# Designing a nanobody against an Escherichia coli metal-binding protein

The target is a metal-binding protein from Escherichia coli, or possibly one domain of it. The site is mostly helical and mixes acidic and hydrophobic side chains.

Target sequence: MKTGPLNESELEWLDDILTKYNTDHAILDVAELDGLLTAVLSSPQEIEPAQWLVAVWGGADYVPRWASEKEMTRFMNLAFQHMADTAERLNEFPEQFEQLFGLREVDGSELTIVEEWCFGYMRGVALSD

Starting nanobody: QVQLVESGGGLVQAGGSLRLSCTASGRTSGIYAMAWFRQAPGKEREFLATVKWFSGRTYYMDSVKGRFTISRDKGKNTVYLQMDSLKPEDTAVYYCTADQLGRPGRPYWGQGTQVTVSS

This is the structural model for those sequences.
């Protein structure tokens, strides 16, 4: 499994895959995916990959009929790589997380900019109820 | 790690047009959206428009919709703001921002470019 941050073409591919299989129930883009995975990593409960992978699509009924096993595997590999990279950054810079919530509370303009990220994050928070 | 440099500001007559540019340099991988804000003297910073970096989808505040157009050129790491039908109330410092994965709610900001619209 490759490590480190995803490069531009890998991020574009992920964004394209989320668009290809988009439904009213699925997350929209890589920003929303990042929010979801950040909440999963921040949860005091251990969230299994099966739970958050299904949550990407909005439930088991909405998981894509993948065009190929290679397509599905690439999606999973890139999502796991991004999650691992995010975990490293959360350990190094935990104060970024706290300041985001402060900004959201006082500046509606900042919320507008990060709207998709916040939707993904809230979806992830719901996994640990 | 990302530097944003705006250009294209200046003095223009009411009803005129300007095109702002903002180029990102440095560690630009993971930028997923770029946006324009402005701040007039004595007023709070105002969000204007954003473009999603990969899809190209745009969103505009009602105050500028139809007059301003945001666009991006991925090959140049550049976002543009085409401003038409300018009014004196558009006078402000215009800022470019970039949202990057791993920095939620902490966009990079440019230094700004002054736009002055005279009567």
């Amino acid at each position: 499994m490759k490590t480190g941050p995803l490069n531009e073409s890998e991020l574009e591919w992920l964004d394209d895959i989320l668009t290809k299989y988009n439904t009213d129930h699925a997350i929209l883009d890589v920003a929303e995916l990042d929010g979801l995975l950040t909440a999963v990593l921040s949860s005091p409960q251990e969230i299994e990959p099966a739970q958050w992978l299904v949550a990407v699509w909005g439930g088991a009924d909405y998981v894509p009929r993948w065009a190929s096993e290679k397509e599905m595997t690439r999606f999973m590999n890139l999502a796991f790589q991004h999650m691992a990279d995010t975990a490293e950054r959360l350990n190094e810079f935990p104060e970024q997380f706290e300041q985001l919530f402060g900004l959201r509370e006082v500046d509606g303009s900042e919320l507008t900019i990060v709207e998709e990220w916040c939707f993904g994050y809230m979806r992830g928070v719901a996994l640990s109820d | 790690q990302v530097q944003l440099v705006e250009s294209g500001g200046g003095l223009v007559q009411a009803g005129g047009s300007l095109r702002l540019s903002c180029t990102a340099s440095g560690r630009t991988s993971g930028i997923y959206a770029m946006a324009w804000f402005r701040q007039a003297p004595g007023k709070e910073r105002e969000f204007l428009a954003t473009v999603k970096w990969f899809s190209g989808r745009t969103y505009y505040m009602d105050s500028v919709k139809g007059r301003f157009t945001i666009s991006r050129d991925k090959g140049k790491n550049t976002v543009y703001l085409q401003m038409d039908s300018l009014k004196p109330e558009d006078t402000a410092v215009y800022y470019c921002t970039a949202d990057q994965l791993g920095r939620p709610g902490r966009p990079y900001w440019g230094q700004g470019t002054q736009v002055t619209v005279s009567s």

All structures and binding effects here come from computation rather than measurement. Numbering runs sequentially along each chain, not by an antibody scheme. Each variant is compared with the parent sequence, the best nanobody so far.

## Variant 1

Q: Binder Ser55 grazes target Asp15, while binder Leu101 rests against target Leu11, Val30, Asp34 and His82. Would tyrosine in place of Ser55 and arginine in place of Leu101 be a gain or a loss for binding?

A: A large predicted loss. No reliable pose emerges. Arginine may suit leucine's partly hydrophobic patch poorly, though the tyrosine could also contribute.

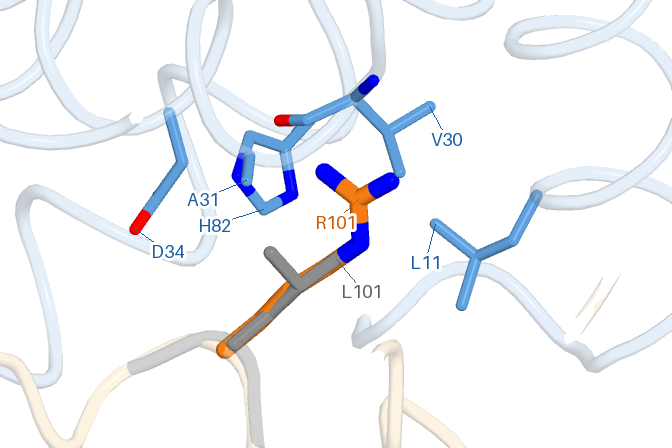
Arginine (orange) in place of Leu101 (gray), overlaid on the parent pose near target Leu11, Val30 and Asp34 (blue). Dashes in these pictures mark polar contacts in a single prediction; the text follows the consensus of the predictions, so the two can differ.

## Variant 2

Q: Binder Phe54 lies against target Glu8, Leu11, Glu12, Asp15 and Val30; binder Ser29 and Gly102 make only light contact. With aspartate in place of Ser29, asparagine in place of Phe54 and tyrosine in place of Gly102, would the nanobody lose grip?

A: Yes, its predicted grip loosens sharply. It cannot be placed with confidence. One possible cause is that small, polar asparagine cannot cover the surface beneath the ring.

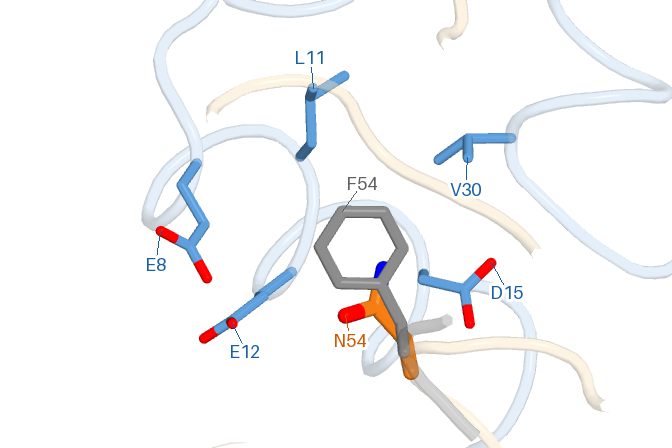
Asparagine in place of Phe54, near target Leu11, Glu12 and Val30.

## Variant 3

Q: In the binder's CDR3 loop, Arg103 brushes target Gln96, and binder Pro107 has no lasting contact. Do phenylalanine in place of Arg103 and glycine in place of Pro107 impair binding?

A: No, they improve predicted binding, and both are carried forward. Phe103 meets target Arg89 and Phe93, and the binder's Gly102 backbone gains a hydrogen bond to target Asp34. A ring plausibly suits those cationic and aromatic neighbours better than another positive charge, although Gly107 may also help the loop settle.

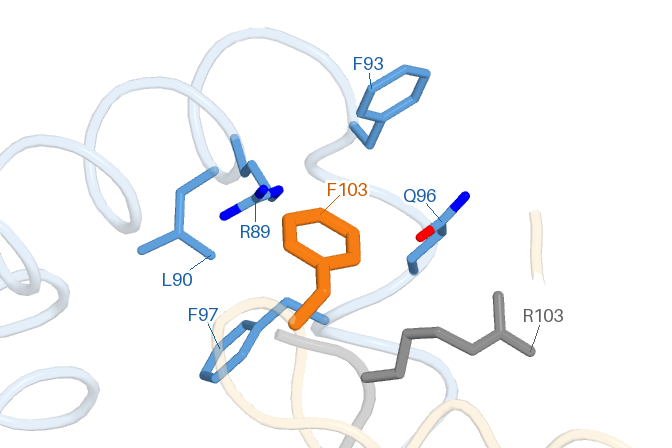
Phenylalanine in place of Arg103, near target Arg89, Phe93 and Gln96.

## Variant 4

Q: Binder Thr50 skims target Thr112 and Ile113; binder Phe103 contacts target Arg89 and Phe93. With phenylalanine in place of Thr50 and tyrosine in place of Phe103, is binding better, worse or the same?

A: Much worse, by prediction. Phe50 reaches target Ile113 and Tyr103 keeps the old ring's partners, so the contacts do not explain the drop.

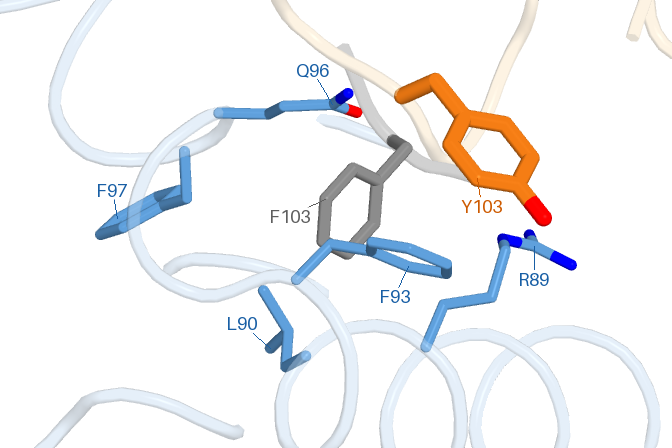
Tyrosine in place of Phe103, near target Arg89 and Phe93.

## Variant 5

Q: Binder Ser29 hydrogen-bonds to the target's Leu6 backbone, binder Phe54 covers the patch around target Leu11, and binder Pro104 leans on target Trp117. Would threonine, asparagine and valine in their respective places be a gain or a loss?

A: A large computed loss, with no dependable pose. Both variants with Asn54 fare badly, which suggests, without isolating it, that the ring matters.

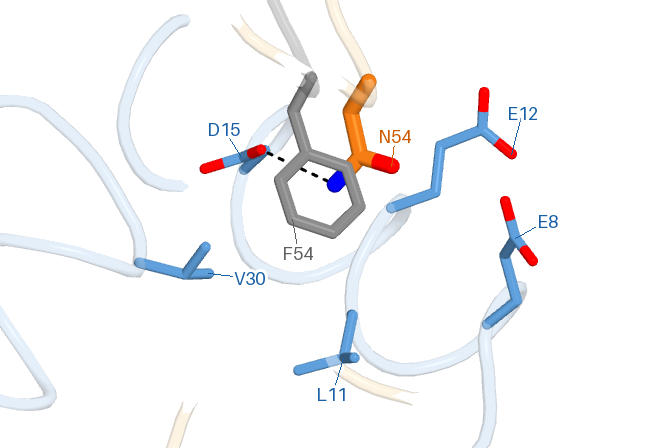
Asparagine in place of Phe54, beside target Glu8, Leu11 and Asp15.

## Variant 6

Q: Binder Asp99 forms a salt bridge with target Arg104, and binder Arg106 hydrogen-bonds to target Gln99. With glutamate in place of both Asp99 and Arg106, would the nanobody lose grip?

A: No, its modelled grip stays about the same, and the parent sequence stands. Glu99 lies against target Val114, while Glu106 grazes target Gln96 and Gln99. Neither original polar contact seems essential, though opposing effects could cancel.

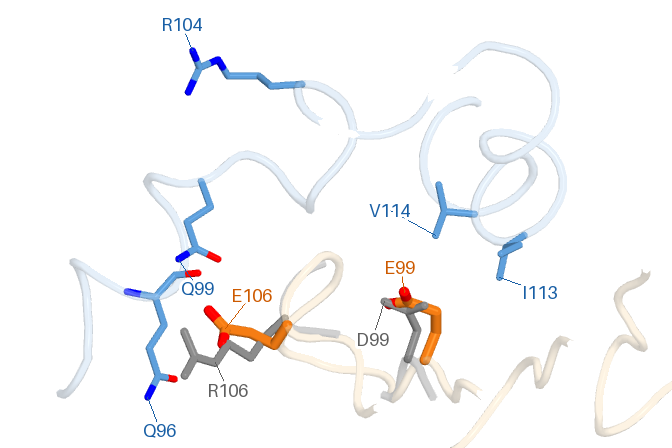
Glutamates in place of Asp99 and Arg106, near target Gln99, Arg104 and Val114.

## Variant 7

Q: Binder Gly30 brushes target Glu8 and Leu11, and the binder's Gly102 backbone hydrogen-bonds to target Asp34. Does arginine in place of each glycine impair binding?

A: Yes, predicted binding is severely impaired. No convincing pose remains. These loop positions may lack room for long side chains or need glycine's backbone freedom.

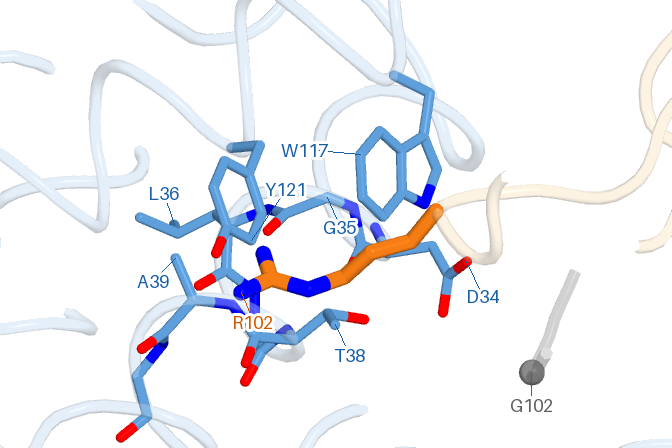
Arginine in place of Gly102, overlaid on the parent pose near target Asp34, Thr38 and Trp117.

## Variant 8

Q: Binder Leu101 nestles among target Leu11, Val30, Ala31 and Asp34; binder Pro104 meets target Trp117. With phenylalanine in place of Leu101 and isoleucine in place of Pro104, is binding better, worse or the same?

A: Far worse in the prediction, and the pose is uncertain. Both replacements are hydrophobic, so shape probably matters as well as greasiness.

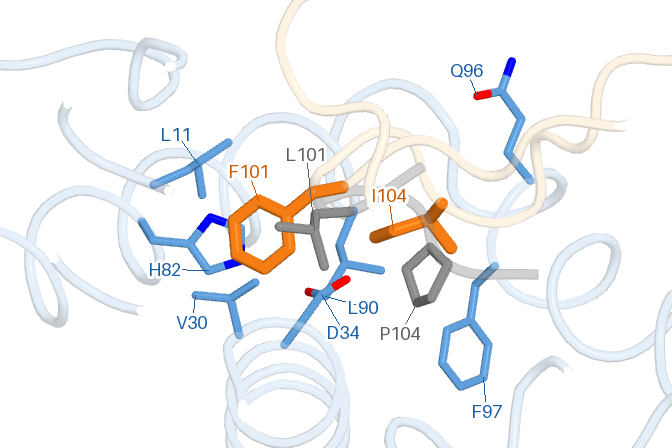
Phenylalanine and isoleucine in place of Leu101 and Pro104, near target Leu11, Val30 and Leu90.

## Variant 9

Q: Binder Tyr59 lightly touches target Glu116, as binder Gly105 does target Leu100 and Arg104. Would phenylalanine in place of Tyr59 and proline in place of Gly105 be a gain or a loss?

A: A large predicted loss. Phe59 has no stable partner, while Pro105 contacts target Leu100 and Trp117. Among other changes, binder Ser29 loses its hydrogen bond and binder Phe37 leaves target Ile113. A stiffer loop may gain local contact at a cost elsewhere.

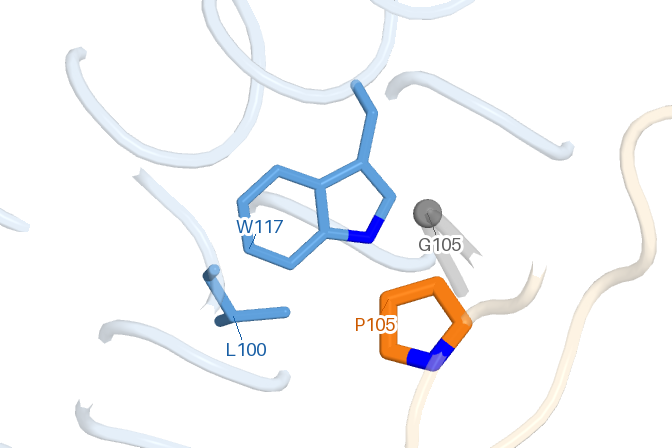
Proline in place of Gly105, near target Leu100 and Trp117, with the parent overlaid on the new pose.

## Variant 10

Q: Binder Asp99 pairs with target Arg104, and binder Pro104 sits on target Trp117. With serine in place of Asp99 and arginine in place of Pro104, would the nanobody lose grip?

A: Yes, its expected grip loosens greatly, leaving no trustworthy pose. Every variant replacing Pro104 fares badly, so its ring may shape CDR3, though it is never changed alone.

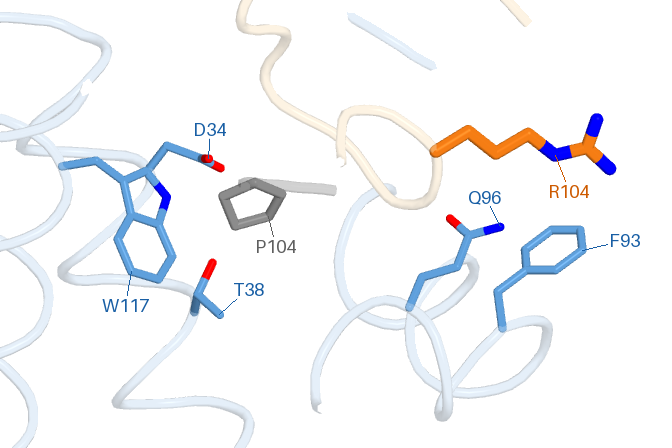
Arginine in place of Pro104, overlaid on the parent pose near target Asp34, Thr38 and Trp117.

## Variant 11

Q: Binder Arg27 lies near the like-charged target Arg89. Binder Asp99 and Arg106 make polar contacts with target Arg104 and Gln99, respectively. Do proline in place of Arg27, tyrosine in place of Asp99 and glutamate in place of Arg106 impair binding?

A: No, they improve computed binding, and all three join the parent sequence. Tyr99 covers target Ile113 and Val114, Pro27 has no persistent contact, and Glu106 skims target Gln99. Added hydrophobic packing and relief of repulsion are both plausible causes. Glu106 also appears in the neutral variant 6, making it a less likely driver.

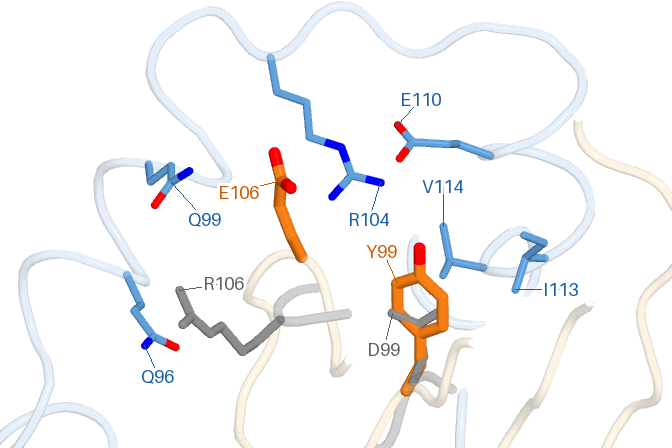
Tyrosine and glutamate in place of Asp99 and Arg106, near target Gln99, Ile113 and Val114.

## Variant 12

Q: Binder Phe103 contacts target Arg89 and Gln96, binder Gly105 has no regular partner, and binder Glu106 grazes target Gln99. With arginine in place of Phe103 and Glu106, and phenylalanine in place of Gly105, is binding better, worse or the same?

A: Much worse, as modelled. Arg103 meets target Thr38 and Leu90, and Phe105 reaches target Leu103, Val114 and Trp117. The nanobody shifts, however, and its Tyr32, Ala35 and Lys52 each lose a contact, which may outweigh the new packing.

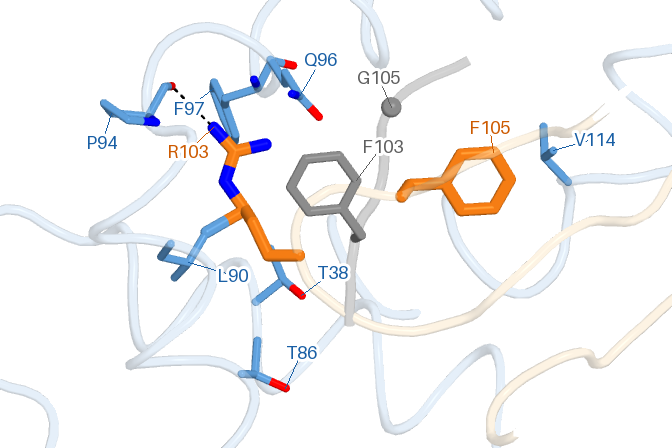
Arginine and phenylalanine in place of Phe103 and Gly105, near target Thr38, Leu90 and Val114.

## Variant 13

Q: Binder Tyr32 rests on target Ala31 and Trp117. Binder Lys52 hydrogen-bonds to the target backbone at Thr112 and Ile113 and pairs with target Glu116. Would isoleucine in place of Tyr32 and histidine in place of Lys52 be a gain or a loss?

A: A large predicted loss, without a reliable pose. Shorter, mostly neutral histidine probably cannot reproduce lysine's bonds, and isoleucine lacks tyrosine's aromatic face.

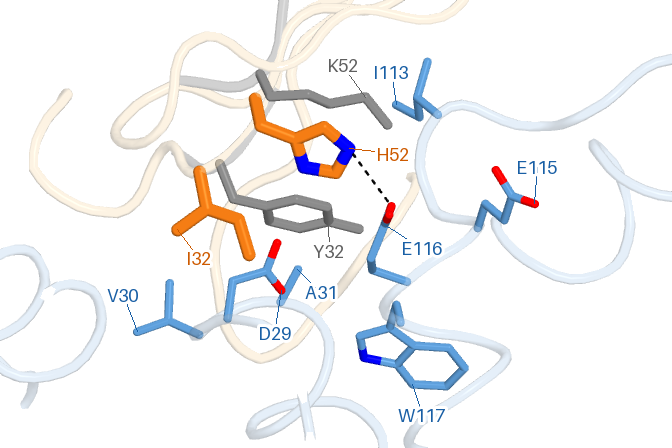
Isoleucine and histidine in place of Tyr32 and Lys52, near target Ala31, Glu116 and Trp117.

## Variant 14

Q: Starting from those same contacts, would the nanobody lose grip with isoleucine in place of Tyr32 and glutamine in place of Lys52?

A: Yes, its computed grip loosens sharply, and the pose is again uncertain. Glutamine can hydrogen-bond but cannot form a salt bridge. The shared Ile32 could equally explain both results.

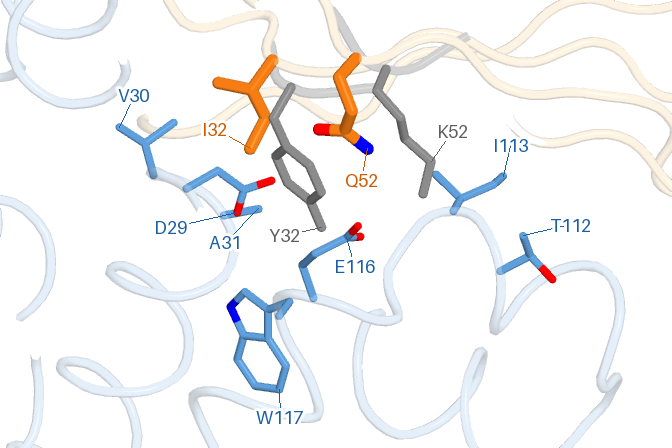
Isoleucine and glutamine in place of Tyr32 and Lys52, near target Thr112, Glu116 and Trp117.

## Variant 15

Q: Binder Gly30 brushes target Glu8 and Leu11, and binder Phe103 lies against target Arg89 and Gln96. Does leucine in place of both Gly30 and Phe103 impair binding?

A: Yes, predicted binding is impaired. Leu30 touches target Pro5, and the binder's Leu103 meets target Arg89, Phe93, Gln96 and Phe97, but binder Tyr32 parts from target Trp117. That separation, or the missing flat ring, may account for the decline.

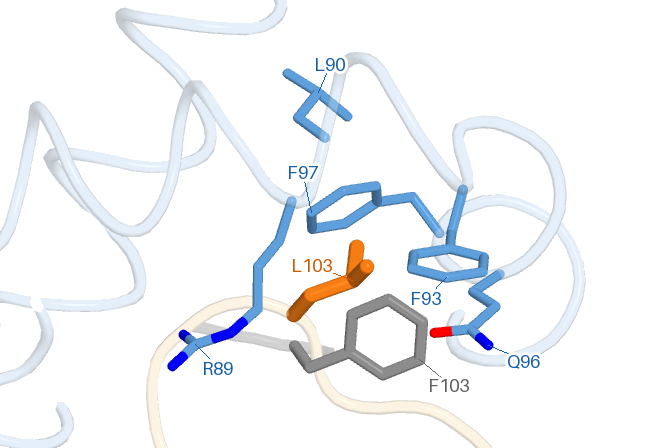
Leucine in place of Phe103, near target Arg89, Phe93 and Gln96.

## What this target wants

The best design is variant 11, carrying Pro27, Tyr99, Phe103, Glu106 and Gly107. Its predicted binding is far better than the starting nanobody's, with moderate confidence in the modelled interface.

Final sequence: QVQLVESGGGLVQAGGSLRLSCTASGPTSGIYAMAWFRQAPGKEREFLATVKWFSGRTYYMDSVKGRFTISRDKGKNTVYLQMDSLKPEDTAVYYCTAYQLGFPGEGYWGQGTQVTVSS

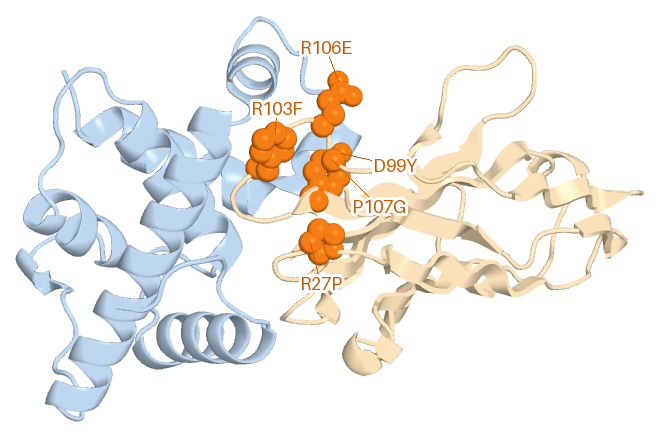
The final complex, with the target pale blue, the binder pale orange and side chains that differ from the start as orange spheres.

The predictions favor well-fitted hydrophobic side chains on the binder: Phe54 and Leu101 over target Leu11 and Val30, Tyr32 and Pro104 against target Trp117, and Phe103 beside target Arg89. The binder's Tyr99 joins its framework Phe37 and Phe47 around target Ile113.

They also favor keeping the binder's polar anchors: positively charged Lys52 at target Glu116, and small Gly102 with its backbone bonded to target Asp34.

They disfavor positive charge near target Arg89, bulky replacements for binder glycines 30, 102 and 105, and new contacts that displace existing ones. Because every variant combines mutations, these preferences for individual positions remain inferences.